# Mutating a minibinder against a Deltaproteobacteria toxin

Target toxin sequence: MEFEWDSEKSRFNKIKHDVSFEEAIAVWENIHMEVRNLAHSEDTEKRSATMGWIGKKLYVVIWTKRKNKIRIISVRRAREREEAIFFKKVQE

Starting minibinder, 91 residues: MNILLMIRLFFAFKLAEKGIDKDKAKKVEKEEAKAKNPKEKIKRGAIVALDIIKDNPDDAKKEFKKLGAEKLFDKIMKLDKDDIKEIAKKQ

In silico complex, binder last:
């Protein structure tokens, strides 16, 4: 699995959310889920959302597919409603 | 079973964010810092996190319930330190 991102956006994400896009790769290393309705798509670029673990916290990563790479667009802490969705699925 | 260790850490941190047992939550980070690799880090943290949850069972149950995770709370409350070590071996 290969990743790419805008380095300036990664730095701003670290300042704003205390997580860089490099750190966000961790969401795919453990149990994770696609979260529908958290990303929107335009005709020219489809965005996806994945929720998973970075350290002790749950995060949501917004990304798009570019050829064979995942381009990370943004990452933020999961909200409580999103966390509940995660734990409901884990218990199934 | 790795997921149970991560859930334990998550809820211990959630309690600390609400001001519950902050001193022991700091101990989680101190114990994790002693780890030589990510697998050991999770194991060390989860042992302390178990203590936090078991020392604050009413508050922990409330947070689990808020997220619809009561079955996970019941499961976690049945685990002891030896169970954590067993789970960590299987990573």
């Amino acid at each position: 699995m290969e990743f790419e991102w805008d380095s300036e956006k990664s730095r701003f994400n670290k300042i704003k959310h205390d997580v860089s896009f490099e750190e966000a790769i961790a969401v795919w290393e453990n149990i994770h889920m696609e979260v529908r309705n958290l990303a929107h798509s335009e005709d020219t670029e489809k965005r996806s959302a994945t929720m998973g673990w970075i350290g002790k916290k749950l995060y949501v990563v917004i990304w798009t597919k570019r050829k064979n790479k995942i381009r990370i667009i943004s990452v933020r802490r999961a909200r409580e409603r999103e966390e509940a969705i995660f734990f409901k699925k884990v218990q199934e | 079973m790795n997921i149970l260790l991560m859930i334990r850490l998550f809820f211990a941190f959630k309690l600390a964010e609400k001001g519950i047992d902050k001193d022991k939550a700091k101990k989680v980070e101190k114990e994790e810092a002693k780890a030589k690799n990510p697998k050991e880090k999770i194991k060390r943290g989860a042992i302390v996190a178990l203590d936090i949850i078991k020392d604050n069972p009413d508050d922990a149950k409330k947070e689990f319930k808020k997220l619809g995770a009561e079955k996970l709370f019941d499961k976690i409350m049945k685990l002891d330190k030896d169970d954590i070590k067993e789970i960590a071996k299987k990573q």

The site on the toxin combined a hydrophobic patch (I31, W53, L58, F87) with charged residues (K56, K57, R77, E80, E83). Binder helix 1 lay across the patch, helix 2 reached target K56, and helices 4 and 5, with their connecting loop, met the helical target residues from E80 to Q91.

Nothing here was measured; every structure and outcome is a computed prediction. Each mutant was made from the incumbent, the best design so far, which was initially the starting sequence. Mutated positions always belong to the binder.

## The hydrophobic patch and its borders

Mutant 1 combined F to N at position 10 with L to Q at position 72. F10 had nestled among target W53, L58, E83 and F87, and L72 had rested against target Q91. Basically, the pair pushed predicted binding sharply downward. No reliable bound arrangement emerged, so any reason is an inference, but a small polar amide seems a poor substitute for a ring among hydrophobic neighbors.

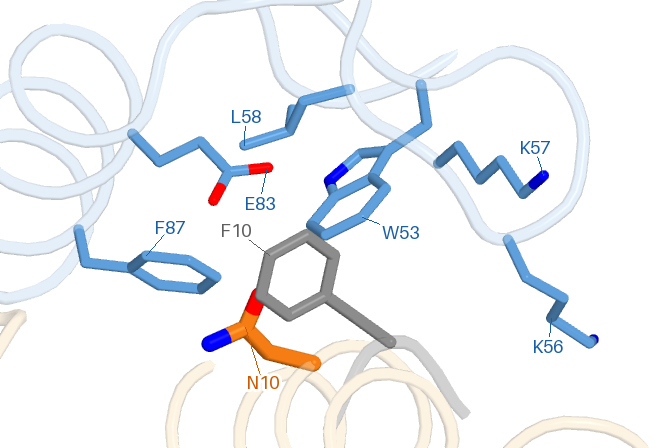
F to N at position 10 beside target W53, L58, E83 and F87, with the old side chain gray, the new one orange and target residues blue. Throughout, dashed lines are the polar contacts of just the one model drawn; the description keeps to bonds found in a majority of the models.

Mutant 2 carried K to I at position 14 and G to A at position 68. K14 had formed a salt bridge with target E83 while sitting near the like charge of target R77, and G68 had made a backbone hydrogen bond to target Q91. The prediction marked this pair as strongly affinity-reducing. Its contacts were uncertain. Glycine allows backbone angles that alanine disfavors, so loop strain is one possibility.

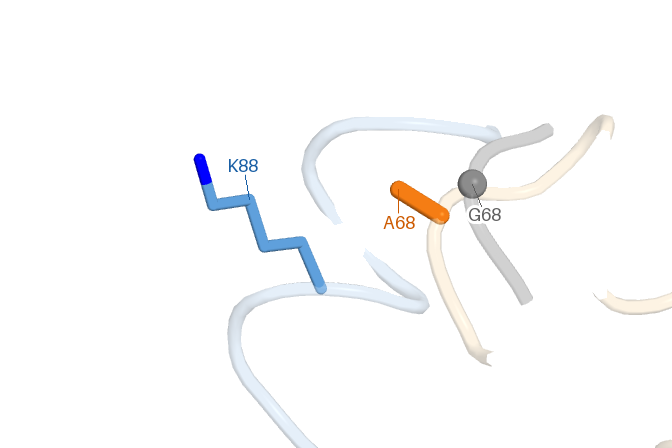
G to A at position 68, with target K88.

Mutant 3 had F to V at position 10, F to Q at position 13 and E to Q at position 29. F10 had occupied the hydrophobic patch, F13 had leaned on target K56, and E29 had grazed that lysine. In summary, the direction of computed binding was steeply downward. The binder could not be placed with confidence, plausibly because helix 1 had lost so much aromatic surface.

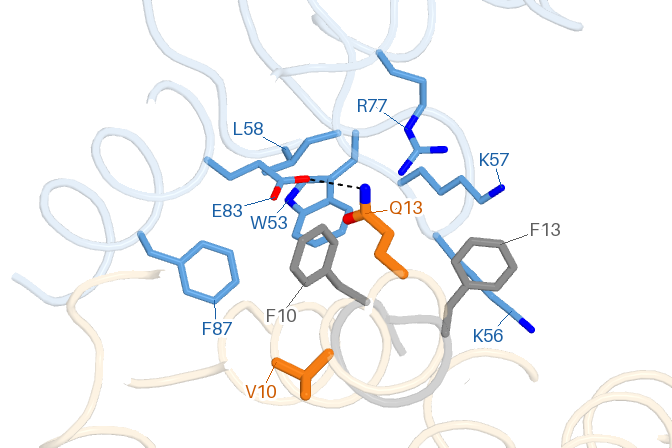
F to Q at position 13 and F to V at position 10, with target W53, K56, L58 and F87.

## The charged rim

Mutant 4 paired E to Q at position 29 with E to K at position 70. These glutamates had only brushed target K56 and Q91, respectively. Against the incumbent, the pair likely lost on binding by a wide margin. There was no dependable complex to inspect, and such faint original contacts do not explain the drop.

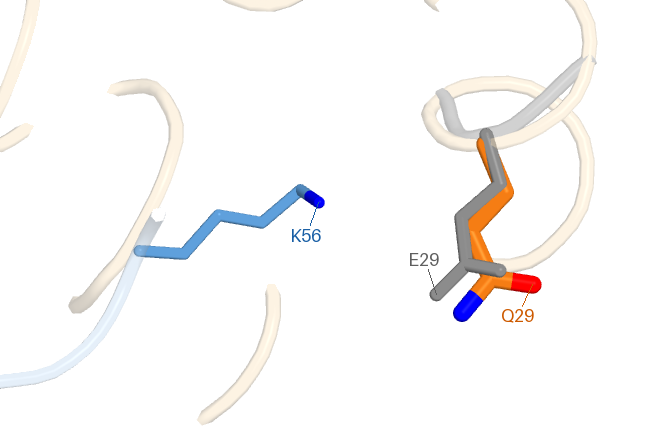
E to Q at position 29, overlaid on the earlier design's pose near target K56.

Mutant 5 introduced K to W at position 14 and E to M at position 32, whose original side chains had formed salt bridges with target E83 and K56, respectively. Basically, this drove modelled binding far downward. The docking was unresolved; trading both charged partners for greasy groups may have suited this polar rim poorly.

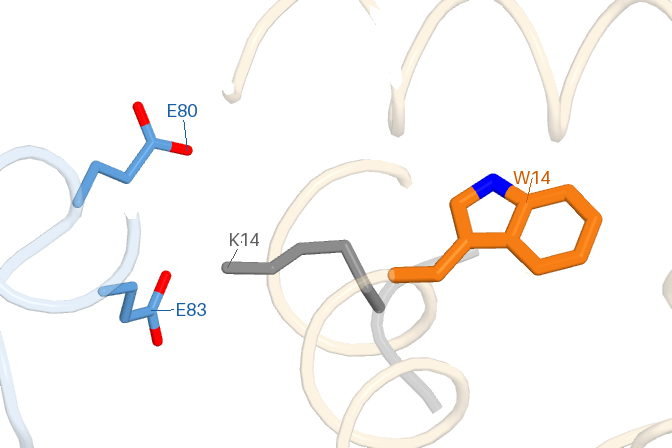
K to W at position 14, overlaid on the earlier design's pose near target E80 and E83.

Mutant 6 made E to I at position 17 and E to S at position 29. E17 had paired with target R77, while E29 had skimmed target K56. The computed verdict was heavily affinity-reducing. No trustworthy geometry resulted. Isoleucine cannot complement arginine's charge, which is a plausible cause, although that mutation was not tested alone.

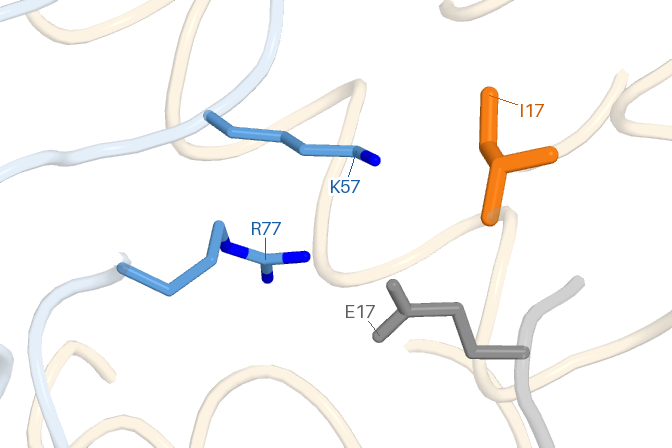
E to I at position 17, overlaid on the earlier design's pose near target K57 and R77.

Mutant 7 combined K to E at position 14, E to R at position 29 and L to I at position 72. The old residues had, respectively, bridged to target E83, grazed target K56 and lain against target Q91. In short, predicted binding headed a long way down. The new contacts were unclear, but both charge reversals could have put like charges together.

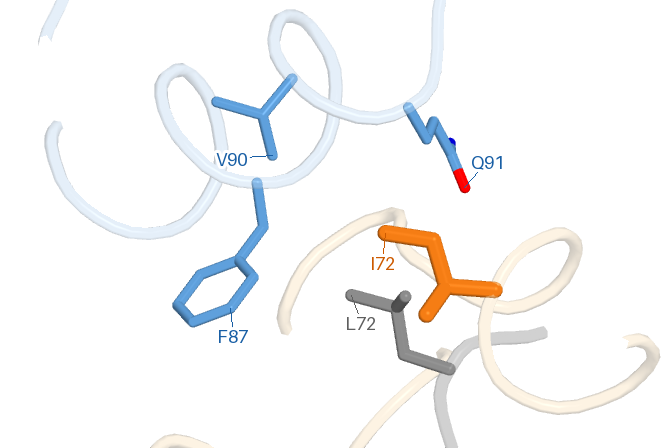
L to I at position 72, with target F87, V90 and Q91.

Mutant 8 had K to L at position 14 and V to I at position 28. K14 had paired with target E83, and V28 had only just reached target K56. Against the incumbent, this mutant was predicted to lose badly on binding. Its placement was uncertain, so a hydrophobic residue among charges and crowding around helix 2 both remain possible causes.

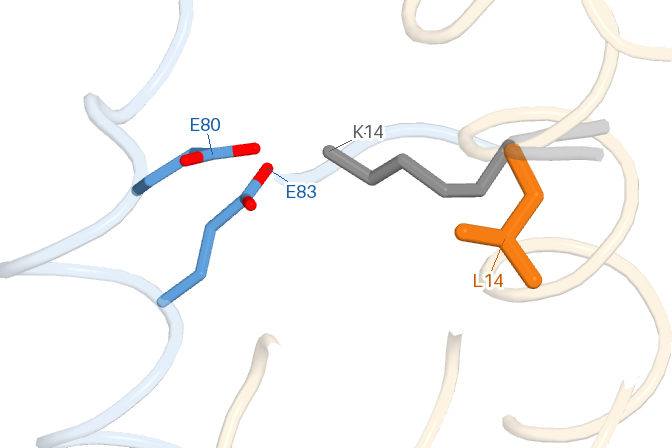
K to L at position 14, overlaid on the earlier design's pose near target E80 and E83.

Mutant 9 carried K to R at position 14, K to S at position 18 and E to R at position 32. K14 and E32 had bridged to target E83 and K56, respectively, and K18 had lightly touched target E80. Basically, the trio sent expected binding sharply downward. No convincing complex appeared. Arginine at 32 may have repelled target K56, while arginine at 14 kept a positive charge near target R77.

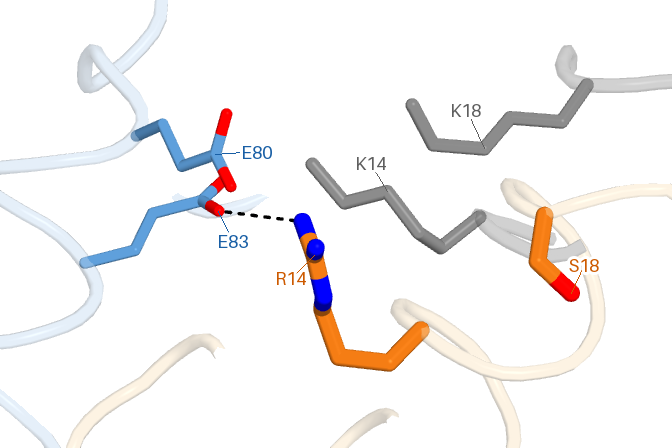
K to R at position 14 and K to S at position 18, with target E80 and E83.

## Around target W53, K56 and F87

Mutant 10 made M to V at position 6, F to L at position 11 and F to Q at position 13. M6 had contacted target N30 and W53, F11 target F87, and F13 target K56. The modelled effect was strongly affinity-reducing. The binding mode was left undefined; all three replacements were smaller, so helix 1 probably covered the site less completely.

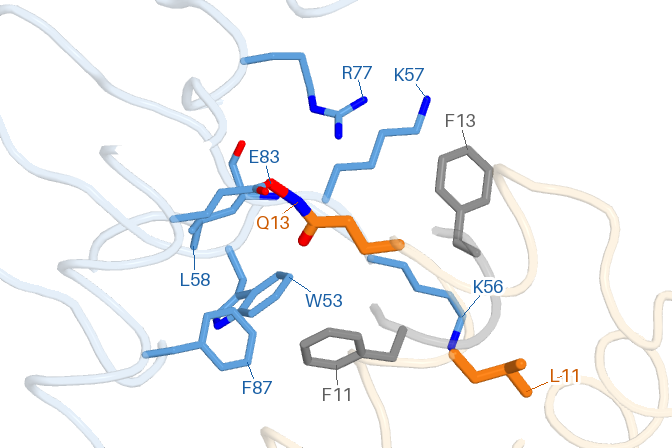
F to Q at position 13 and F to L at position 11, with target W53, K56, R77 and F87.

Mutant 11 combined F to L at position 10, E to G at position 17 and E to Q at position 29. F10 had filled the patch, E17 had bridged to target R77, and E29 had brushed target K56. Summing up, the predicted direction for binding was steeply downward. No reliable contacts could be read. Leucine may have underfilled the patch, and glycine both removes a charge and tends to loosen helices.

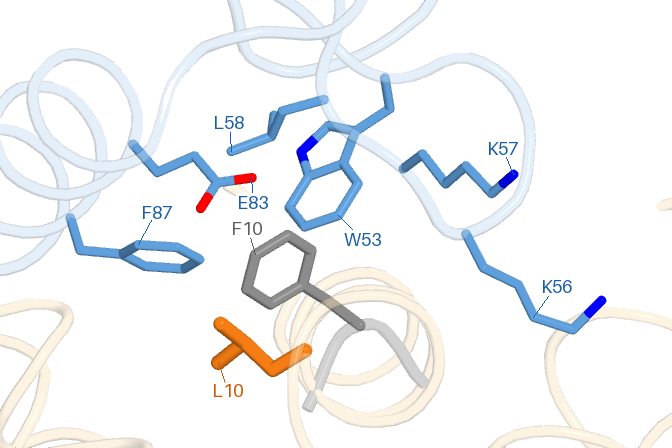
F to L at position 10, overlaid on the earlier design's pose near target W53, L58 and F87.

Mutant 12 paired E to W at position 32 with A to L at position 69. E32 had made a salt bridge to target K56, and A69 had sat against target F87. Against the incumbent, the pair likely lost heavily on binding. The fit was too uncertain to interpret, though the missing charge or extra bulk beside target F87 could account for it.

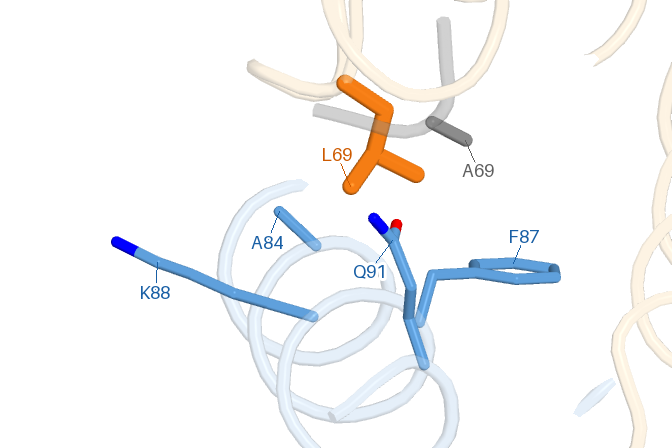
A to L at position 69, with target A84, F87, K88 and Q91.

Mutant 13 had R to L at position 8 and F to Y at position 13. R8 had made no lasting contact with the toxin, and F13 had leaned on target K56. Basically, the pair pushed predicted binding sharply upward, and this mutant became the incumbent. Y13 still lay against target K56, and L8 stayed off the interface, so the contacts do not explain the gain. Tyrosine's hydroxyl may suit the polar rim, or leucine may stabilize the binder's fold; neither was tested alone.

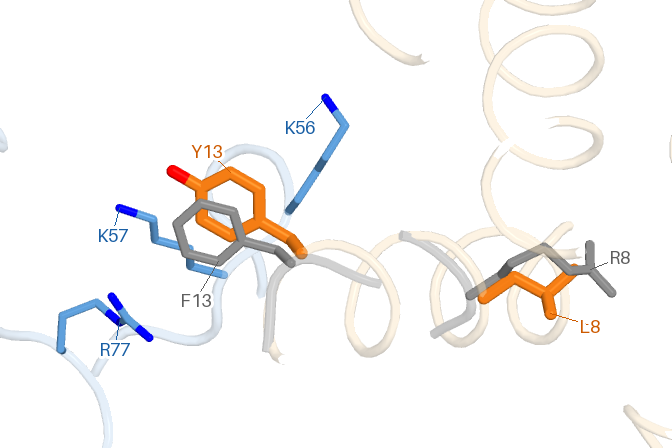
F to Y at position 13 and R to L at position 8, with target K56, K57 and R77.

## Helix 1 and its neighbors

Mutant 14 added K to H at position 14, D to E at position 23 and A to I at position 25. Only K14 had steadily engaged the toxin, bridging to target E83 near target R77. The prediction marked the trio as affinity-enhancing, and it was carried forward with L8 and Y13 as the new incumbent.

H14 merely grazed target E80, and E23 and I25 made no persistent target contact. Binder K18 gained a salt bridge to target E80, while binder L67 lost its packing against target E83 and A84. A mostly neutral histidine may have eased repulsion from target R77 while staying polar, though the credit cannot be divided among the mutations.

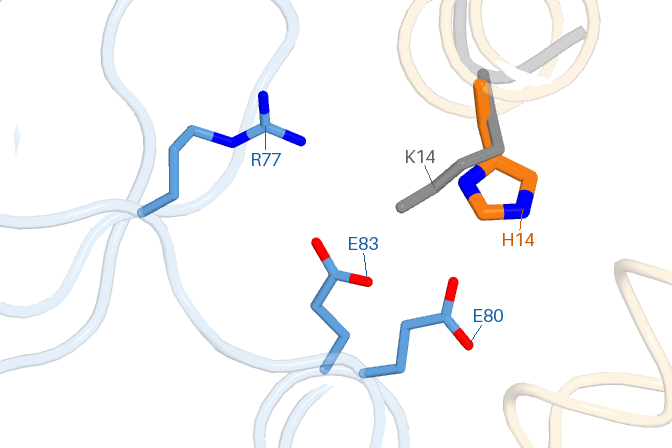
K to H at position 14, with target R77, E80 and E83.

Mutant 15 made M to W at position 6 and F to V at position 10. In the incumbent, M6 had touched target N30 and W53, and F10 had contacted target W53, K57, L58, E83 and F87. In summary, computed binding went far downward. No credible pose was found. Valine probably left the patch underfilled, consistent with the other F10 replacements, and tryptophan may have been too bulky.

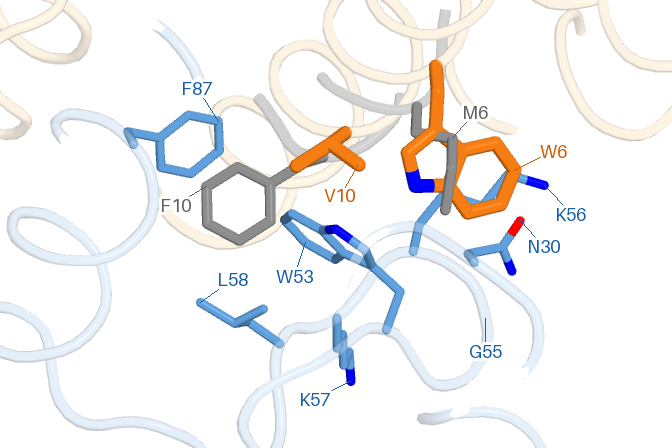
F to V at position 10 and M to W at position 6, with target N30, W53, L58 and F87.

Mutant 16 carried I to V at position 3 and L to G at position 67. I3 had rested on target I31 and W53, and L67 on target E80 and F87. Against the incumbent, the pair was predicted to lose on binding by a large margin. V3 kept target I31 but exchanged target W53 for V90, G67 only skimmed target E83, A84 and F87, and the bridge from binder K18 to target E80 disappeared. Thinner hydrophobic packing was a likely cause.

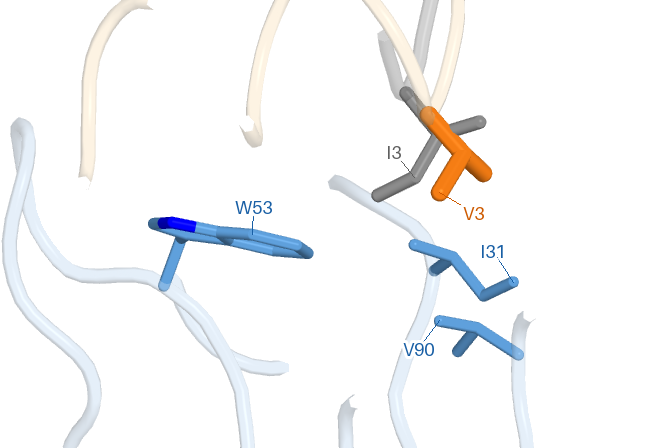
I to V at position 3, with target I31, W53 and V90.

## The whole interface

Mutant 14 was the best design overall, with a confidently modelled interface and far better predicted binding than the start. It carried L8, Y13, H14, E23 and I25.

Final sequence: MNILLMILLFFAYHLAEKGIDKEKIKKVEKEEAKAKNPKEKIKRGAIVALDIIKDNPDDAKKEFKKLGAEKLFDKIMKLDKDDIKEIAKKQ

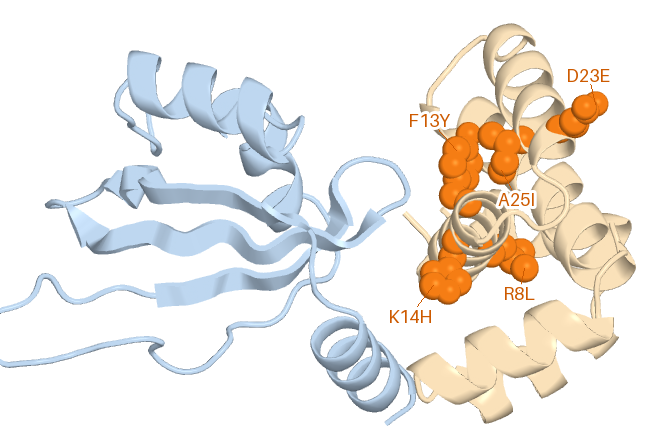
The final complex, with the target pale blue, the binder pale orange and side chains that differ from the start as orange spheres.

The predictions favor a continuous hydrophobic face on binder helix 1: phenylalanine at 10 among target W53, L58 and F87, binder I3 and M6 against target W53, and binder I7 and F11 against target F87. At target K56, they favor binder L9 and an aromatic ring at 13, tyrosine in the best design. Binder L67, G68 and L72 supply packing and backbone hydrogen bonds along the target stretch from E80 to Q91.

Around the rim, they favor complementary charges: binder E17 for target K57 and R77, binder E32 for target K56, and binder K18 for target E80. Position 14 did not need a salt bridge when it held histidine.

Because mutations always came in groups, the cautions are inferences. The predictions argue against shrinking F10 or the surrounding hydrophobic residues, removing the acids at 17, 29 or 32, placing a greasy side chain at 14, and adding bulk at 68 or 69.